Reading a minibinder's interface with a Pandoraea DNA-binding protein

The target is a DNA-binding protein from Pandoraea, or possibly one domain of it, and the binder is a helical miniprotein of 77 residues.

Target sequence: MRDRIKEIVDTVAPRHRRFKALEELSGVQAQTWRSIYDGRQCATEEAILALCKNWPKYAYWLGTGMTDEDHGHSSPVLERVERDRETLCNFGGGGAD

Starting binder: SEEKLEELIREAEALIKEAEGKDPRLYNEARQARAIILAFLAMVREGMGIEVSEKPVANFVAYYAPKLRAIKEKLAQ

Predicted structure:
Amino acid sequence: MRDRIKEIVDTVAPRHRRFKALEELSGVQAQTWRSIYDGRQCATEEAILALCKNWPKYAYWLGTGMTDEDHGHSSPVLERVERDRETLCNFGGGGAD
Amino acid sequence: SEEKLEELIREAEALIKEAEGKDPRLYNEARQARAIILAFLAMVREGMGIEVSEKPVANFVAYYAPKLRAIKEKLAQ
């Protein structure tokens, strides 16, 4: 779970002052987010709920490690792969019809 | 269904109470499970910008029911 939390934070939080931005969205202190991210603290219930509330599309993956694209359950990794696939398909997609 | 998610939440809450003061690792595991199950139930009830249908709910329950049983078994040791 901690590794999946890191993937969400790396994807959704700005590069600058990322943990302060998460505090502003969630009310969970920036110091708490940093400690969870660095592995000094277990993810709290409040932090988990905040991630799921703000990015519900990742909640299923955060909890299970699985995705279900047909029902809108994604992951940061899957969205990066899908973006890259779309780029490749656009270069080669003109002959499908 | 929503009812199965509510049952899982009650099971997780019982495990939290049993683990408290006994095993901090299992306590944290049970609390984290409860948080995720609560979040998934909220998506079912409120929609939260994502439609939750019968199949993802069934897969979610199939994932967490054994995890809660494993915590219960470890607490019994």

The site spans a helical stretch of the target from E45 to T64, along with residues near its N terminus and loop residues such as C42, M66, D68, H71 and H73. The binder faces it with helix 2, helix 3 and the loop between them. All structures and binding outcomes here are computational predictions, and none has been measured.

Each design applies one or two swaps to the incumbent, the best binder so far, and is compared with it. Swaps always refer to binder residues.

Q: What does R34Q, in helix 2, do to the starting binder?

A: The predicted effect is negative, and the starting binder remains the incumbent. Its R34 forms a salt bridge with the target's E45, whereas the glutamine version cannot be placed on the target with confidence. Glutamine is polar but shorter and uncharged, so the lost charge pairing is a likely cause.

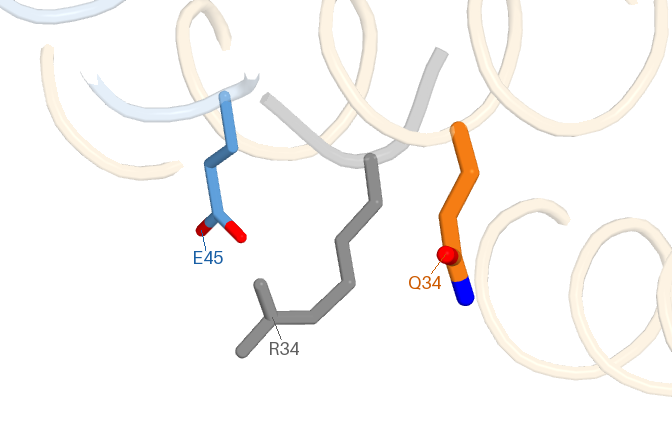
R34Q beside the target's E45, with the old side chain in gray, the new one in orange and target residues in blue. Each close-up shows one of several predicted models, with close polar atoms joined by dashes; the description keeps to bonds found in a majority of the models.

Q: What happens with Q32E in helix 2 together with P56R in helix 3?

A: The predicted effect is positive, and this design becomes the incumbent. The binder's E32 rests against the target's M1 and I48, just as glutamine did. At binder position 56, proline lay against the target's H71 and H73; arginine keeps H73, reaches Y60 and forms a salt bridge with D68. That pairing is an appealing explanation, but neither swap is tested alone.

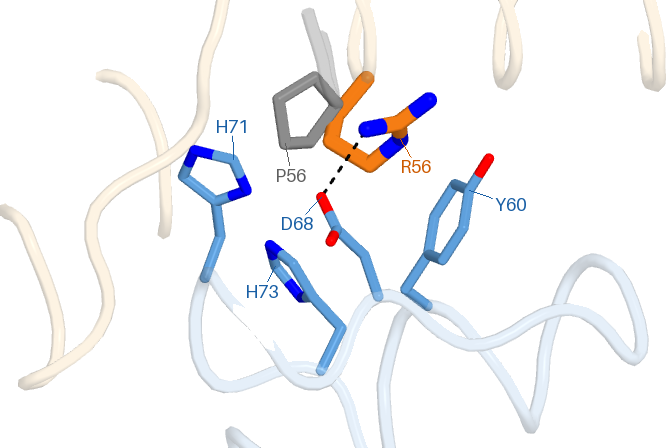
P56R with the target's Y60, D68, H71 and H73.

Q: How does Y64D, in helix 3, fare?

A: Its predicted effect is negative, so the tyrosine stays. That ring lies on the target's G63 and hydrogen-bonds to its backbone, while aspartate only grazes G63 and T64. Other contacts shift too, with the binder's F60 leaving the target's Y60. Glycine leaves backbone accessible, and a short, charged side chain is probably a poor cover for it.

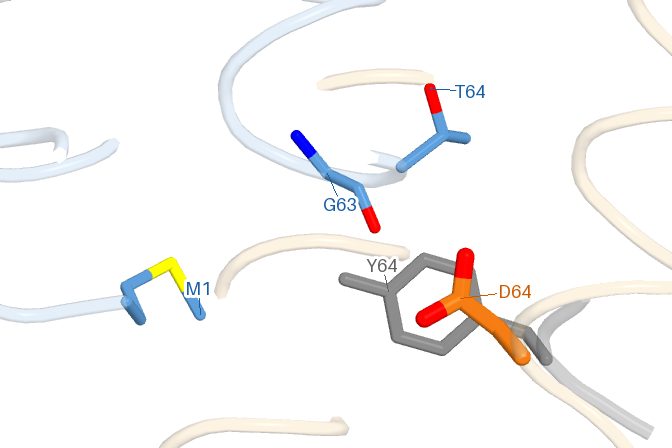
Y64D with the target's M1, G63 and T64.

Q: And E32D in helix 2, paired with E51Q in the loop?

A: Here the predicted effect is strongly negative, and both swaps are dropped. The binder's E32 lay against the target's M1 and I48, and its E51 only brushed H71 and H73. No reliable complex emerges for the new design. Aspartate has less reach than glutamate and suits helices less well, but the charge removed at position 51 could also matter.

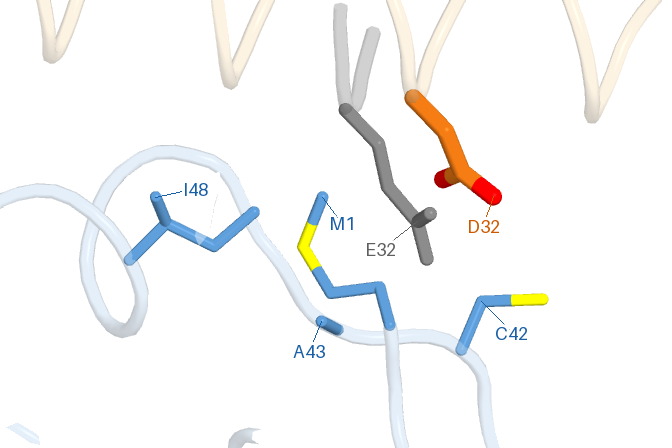
E32D with the target's M1, C42, A43 and I48.

Q: What comes of combining R34M and L38F in helix 2?

A: The predicted effect is negative by a wide margin, and the incumbent stands. The model finds no convincing placement. Methionine cannot reproduce the salt bridge to the target's E45, and phenylalanine adds bulk where leucine hardly met that residue. Either could contribute, though both replacements of the binder's R34 are consistent with a need for positive charge.

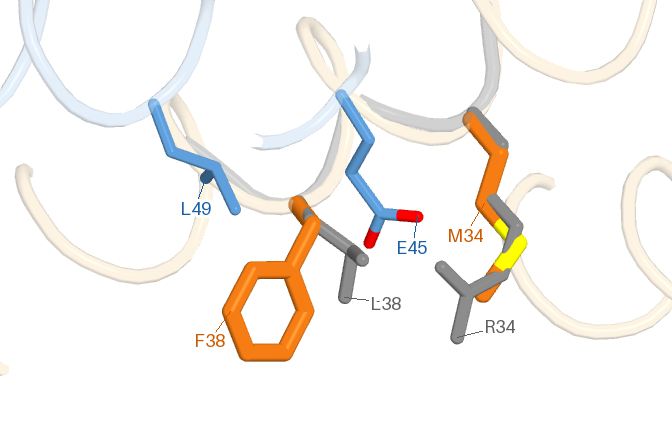
R34M and L38F with the target's E45 and L49.

Q: What does I36G do in the middle of helix 2?

A: It has a large negative predicted effect and is discarded. Isoleucine nestles among the target's M1, I48, L62 and G63, a mostly nonpolar patch. With glycine, the binding arrangement becomes uncertain. Removing the side chain presumably leaves a hollow, and glycine's flexibility may also loosen the helix.

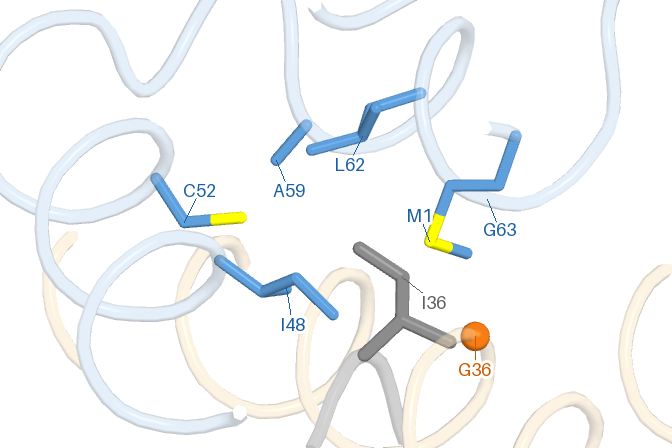
I36G with the target's M1, I48, C52, A59, L62 and G63.

Q: How does the binder respond to E32V, in helix 2?

A: The predicted effect is sharply negative, so glutamate remains. The target's M1 and I48 might seem to welcome a nonpolar neighbor, yet valine yields no trustworthy complex. Glutamine and glutamate both extend a flexible stem ending in a polar group. Valine is short and branches next to the backbone, which may suit neither this gap nor the helix.

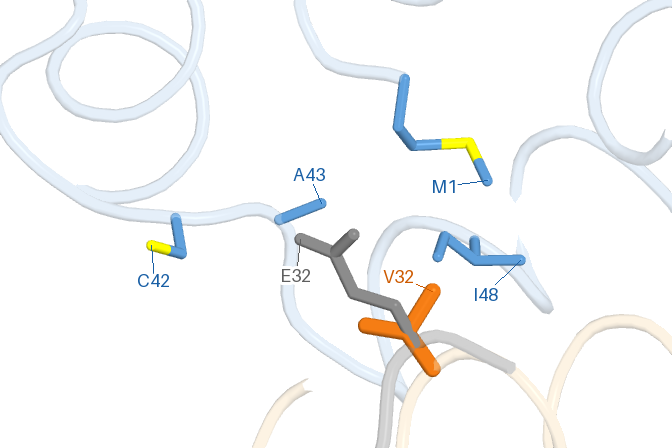
E32V with the target's M1, C42, A43 and I48.

Q: What about L38M, also in helix 2?

A: The predicted effect is essentially neutral, and leucine is retained. It makes glancing contact with the target's E45, and methionine makes equally faint contact with L49. This position seems to sit at the rim, where similarly sized nonpolar residues are interchangeable.

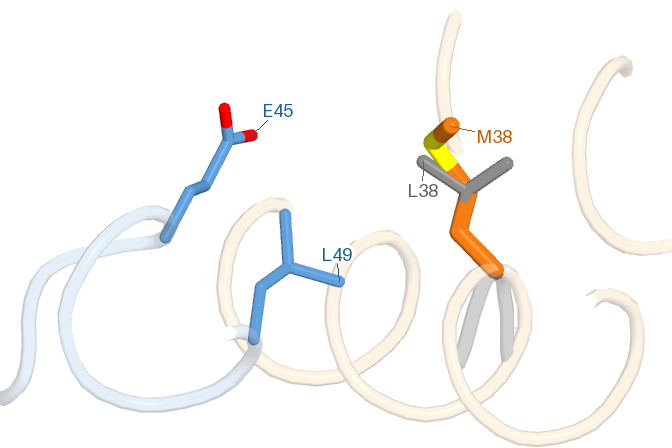
L38M with the target's E45 and L49.

Q: What follows from F40W in helix 2 plus R56N in helix 3?

A: Together they have little predicted effect, and neither is kept. Tryptophan preserves phenylalanine's contact with the target's Y60 and adds packing and a backbone hydrogen bond at A59. Asparagine trades the salt bridge for hydrogen bonds to the target's D68 and H73. Elsewhere, some contacts form and others vanish, including that of the binder's F60 with the target's Y60. Gains and losses may cancel, or both swaps may simply be tolerated.

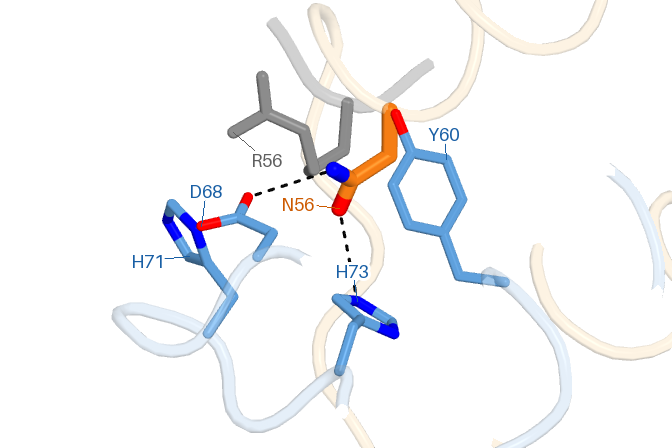
R56N with the target's Y60, D68, H71 and H73.

Q: Where do E32Y and A35L, both in helix 2, lead?

A: They lead to a strongly negative predicted effect and are set aside. In the incumbent, the binder's E32 meets the target's M1 and I48, and its A35 sits against E45 and I48. The enlarged pair cannot be modelled confidently in the site. Crowding on this face of the helix is plausible, though the blame cannot be divided.

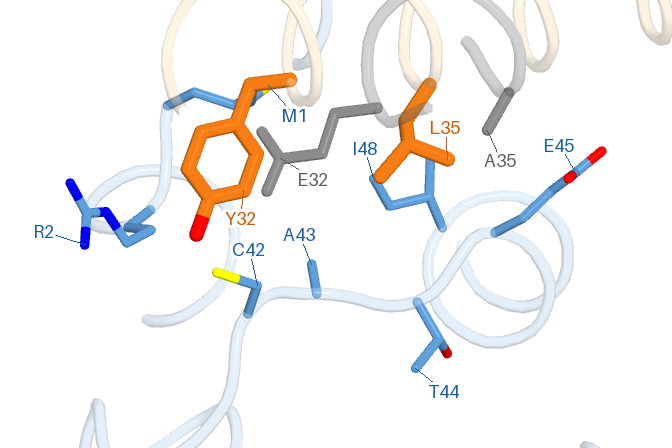
E32Y and A35L with the target's M1, R2, C42, A43, T44, E45 and I48.

Q: What is the result of M48W, in the loop?

A: The predicted effect is positive, giving a new incumbent. Methionine touched the target's P56, while tryptophan spreads across L49, C52, K53 and P56. The binder's A39 also gains the target's L49, although its E32 loses I48. A broad, flat ring probably suits this patch by covering nonpolar surface, including the hydrocarbon stem of the lysine.

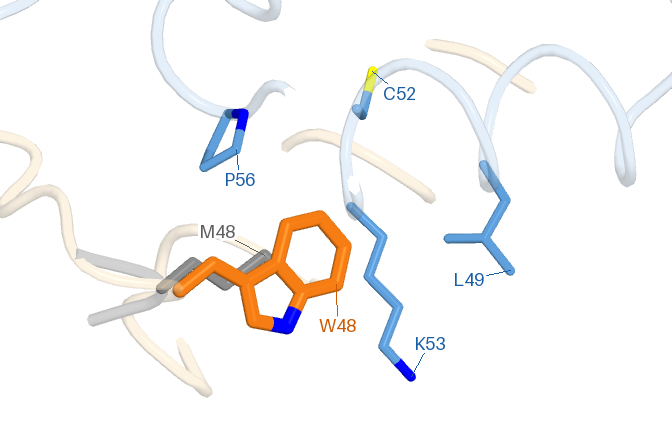
M48W with the target's L49, C52, K53 and P56.

Q: What does I36M bring to helix 2?

A: It brings a positive predicted effect and is carried forward. Methionine keeps the target's M1, L62 and G63 but gives up I48, so the contacts alone do not explain the gain. Its flexible, unbranched chain may settle more comfortably while still filling the space that glycine would leave empty.

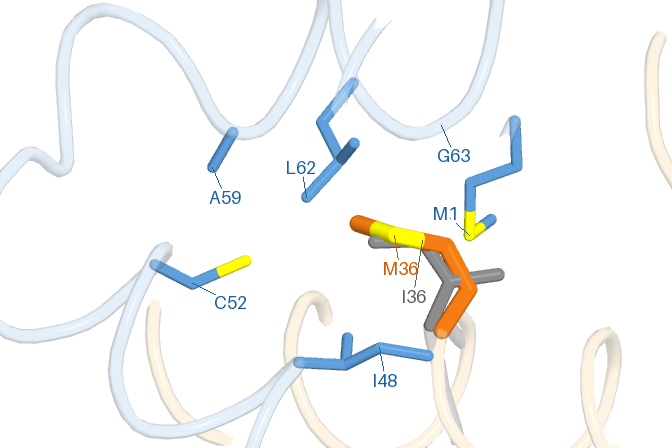
I36M with the target's M1, I48, C52, A59, L62 and G63.

Q: How do W48K in the loop and R56A in helix 3 fare together?

A: The predicted effect is heavily negative, and the incumbent holds. Lysine scarcely reaches the target's P56 and abandons the rest of tryptophan's patch. Alanine still touches the target's Y60 but loses H73 and the salt bridge to D68. The binder's S53 picks up the target's H71, apparently too little to compensate. Two areas of contact shrink at once, so neither swap can be singled out.

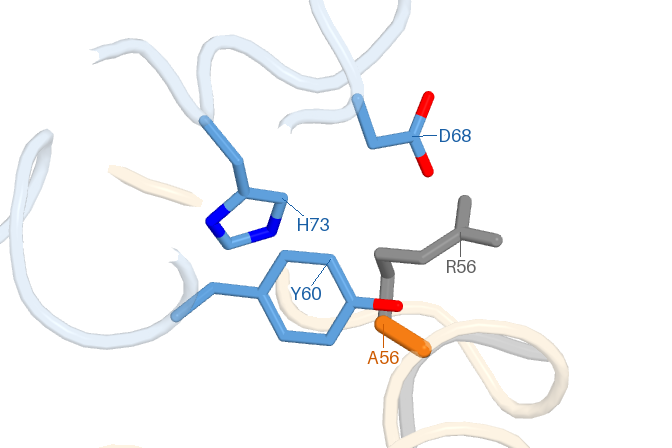
R56A with the target's Y60, D68 and H73.

Q: What happens when A35F in helix 2 accompanies F60Q in helix 3?

A: The pair has a large negative predicted effect and is not adopted. Where alanine touched the target's E45, phenylalanine also meets A43, T44 and I48. Glutamine barely reaches the target's Y60 and T64, which the old ring packed against, although the binder's N59 now hydrogen-bonds to that tyrosine. Lost aromatic packing, crowding at position 35, or both could be responsible. New contacts do not guarantee a better fit.

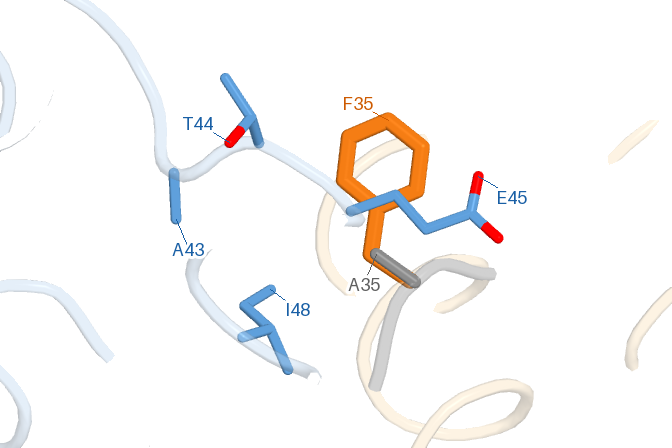
A35F with the target's A43, T44, E45 and I48.

Q: What does A42V change in helix 2?

A: The predicted effect is negligible, so alanine stays. Valine turns a faint touch on the target's L49 into real packing, and the binder's L38 settles against the target's E45. There appears to be room here, but little reward for filling it.

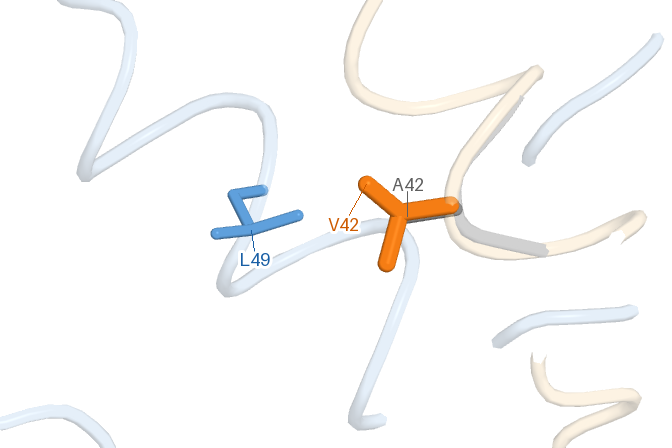
A42V with the target's L49.

Q: What is the outcome of R56S, in helix 3?

A: The predicted effect is positive, and this design takes over as incumbent. Serine keeps the target's Y60, loses H73 and replaces the salt bridge to D68 with a hydrogen bond. The binder's S53 now also hydrogen-bonds to D68 and packs against H71, while its N59 reaches the target's M66. A small polar residue may let its neighbors approach more closely. The salt bridge is evidently dispensable in this setting.

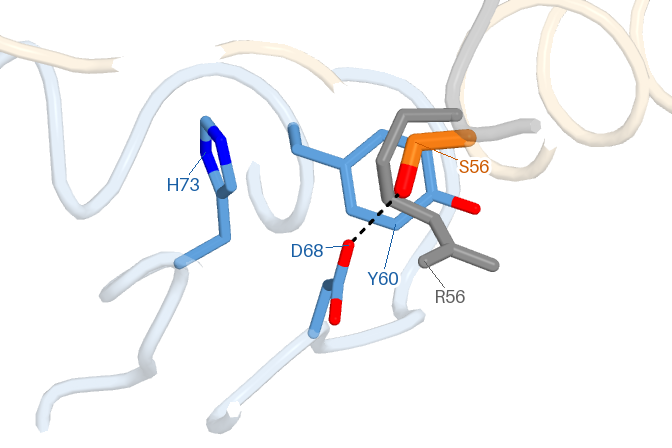
R56S with the target's Y60, D68 and H73.

That design is the best overall. It carries Q32E, I36M, M48W and P56S, the last reached by way of arginine. Its predicted binding is far better than that of the start, and its interface is modelled with confidence.

Final binder: SEEKLEELIREAEALIKEAEGKDPRLYNEAREARAMILAFLAMVREGWGIEVSEKSVANFVAYYAPKLRAIKEKLAQ

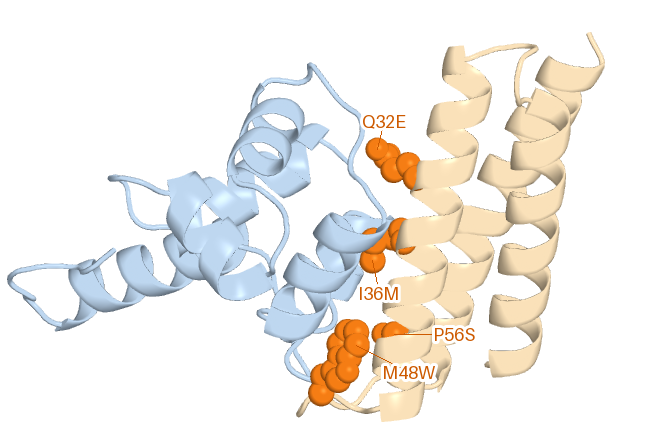
The final complex, with the target in pale blue, the binder in pale orange and side chains that differ from the start as orange spheres.

For this target, the predictions favor a nonpolar core bordered by well-placed polar contacts. At the core, they favor methionine at binder position 36 against the target's M1, C52, L62 and G63, and tryptophan at 48 across L49, C52, K53 and P56. Tyrosine at binder position 64 suits the target's G63 backbone, and the aromatic residues at 40 and 60 keep the target's Y60 covered, though neither is tested alone.

Around that core, the predictions favor arginine at binder position 34 opposite the target's E45, serine at 56 near its D68, and glutamate or perhaps glutamine at 32 beside its M1. Binder positions 38 and 42 tolerate the modest nonpolar swaps tried. The predictions argue against removing the charge at 34, emptying 36, or placing valine at 32 or aspartate at 64. On the weaker evidence of paired swaps, they also discourage aspartate or tyrosine at 32, bulk at 35, lysine at 48 and glutamine at 60.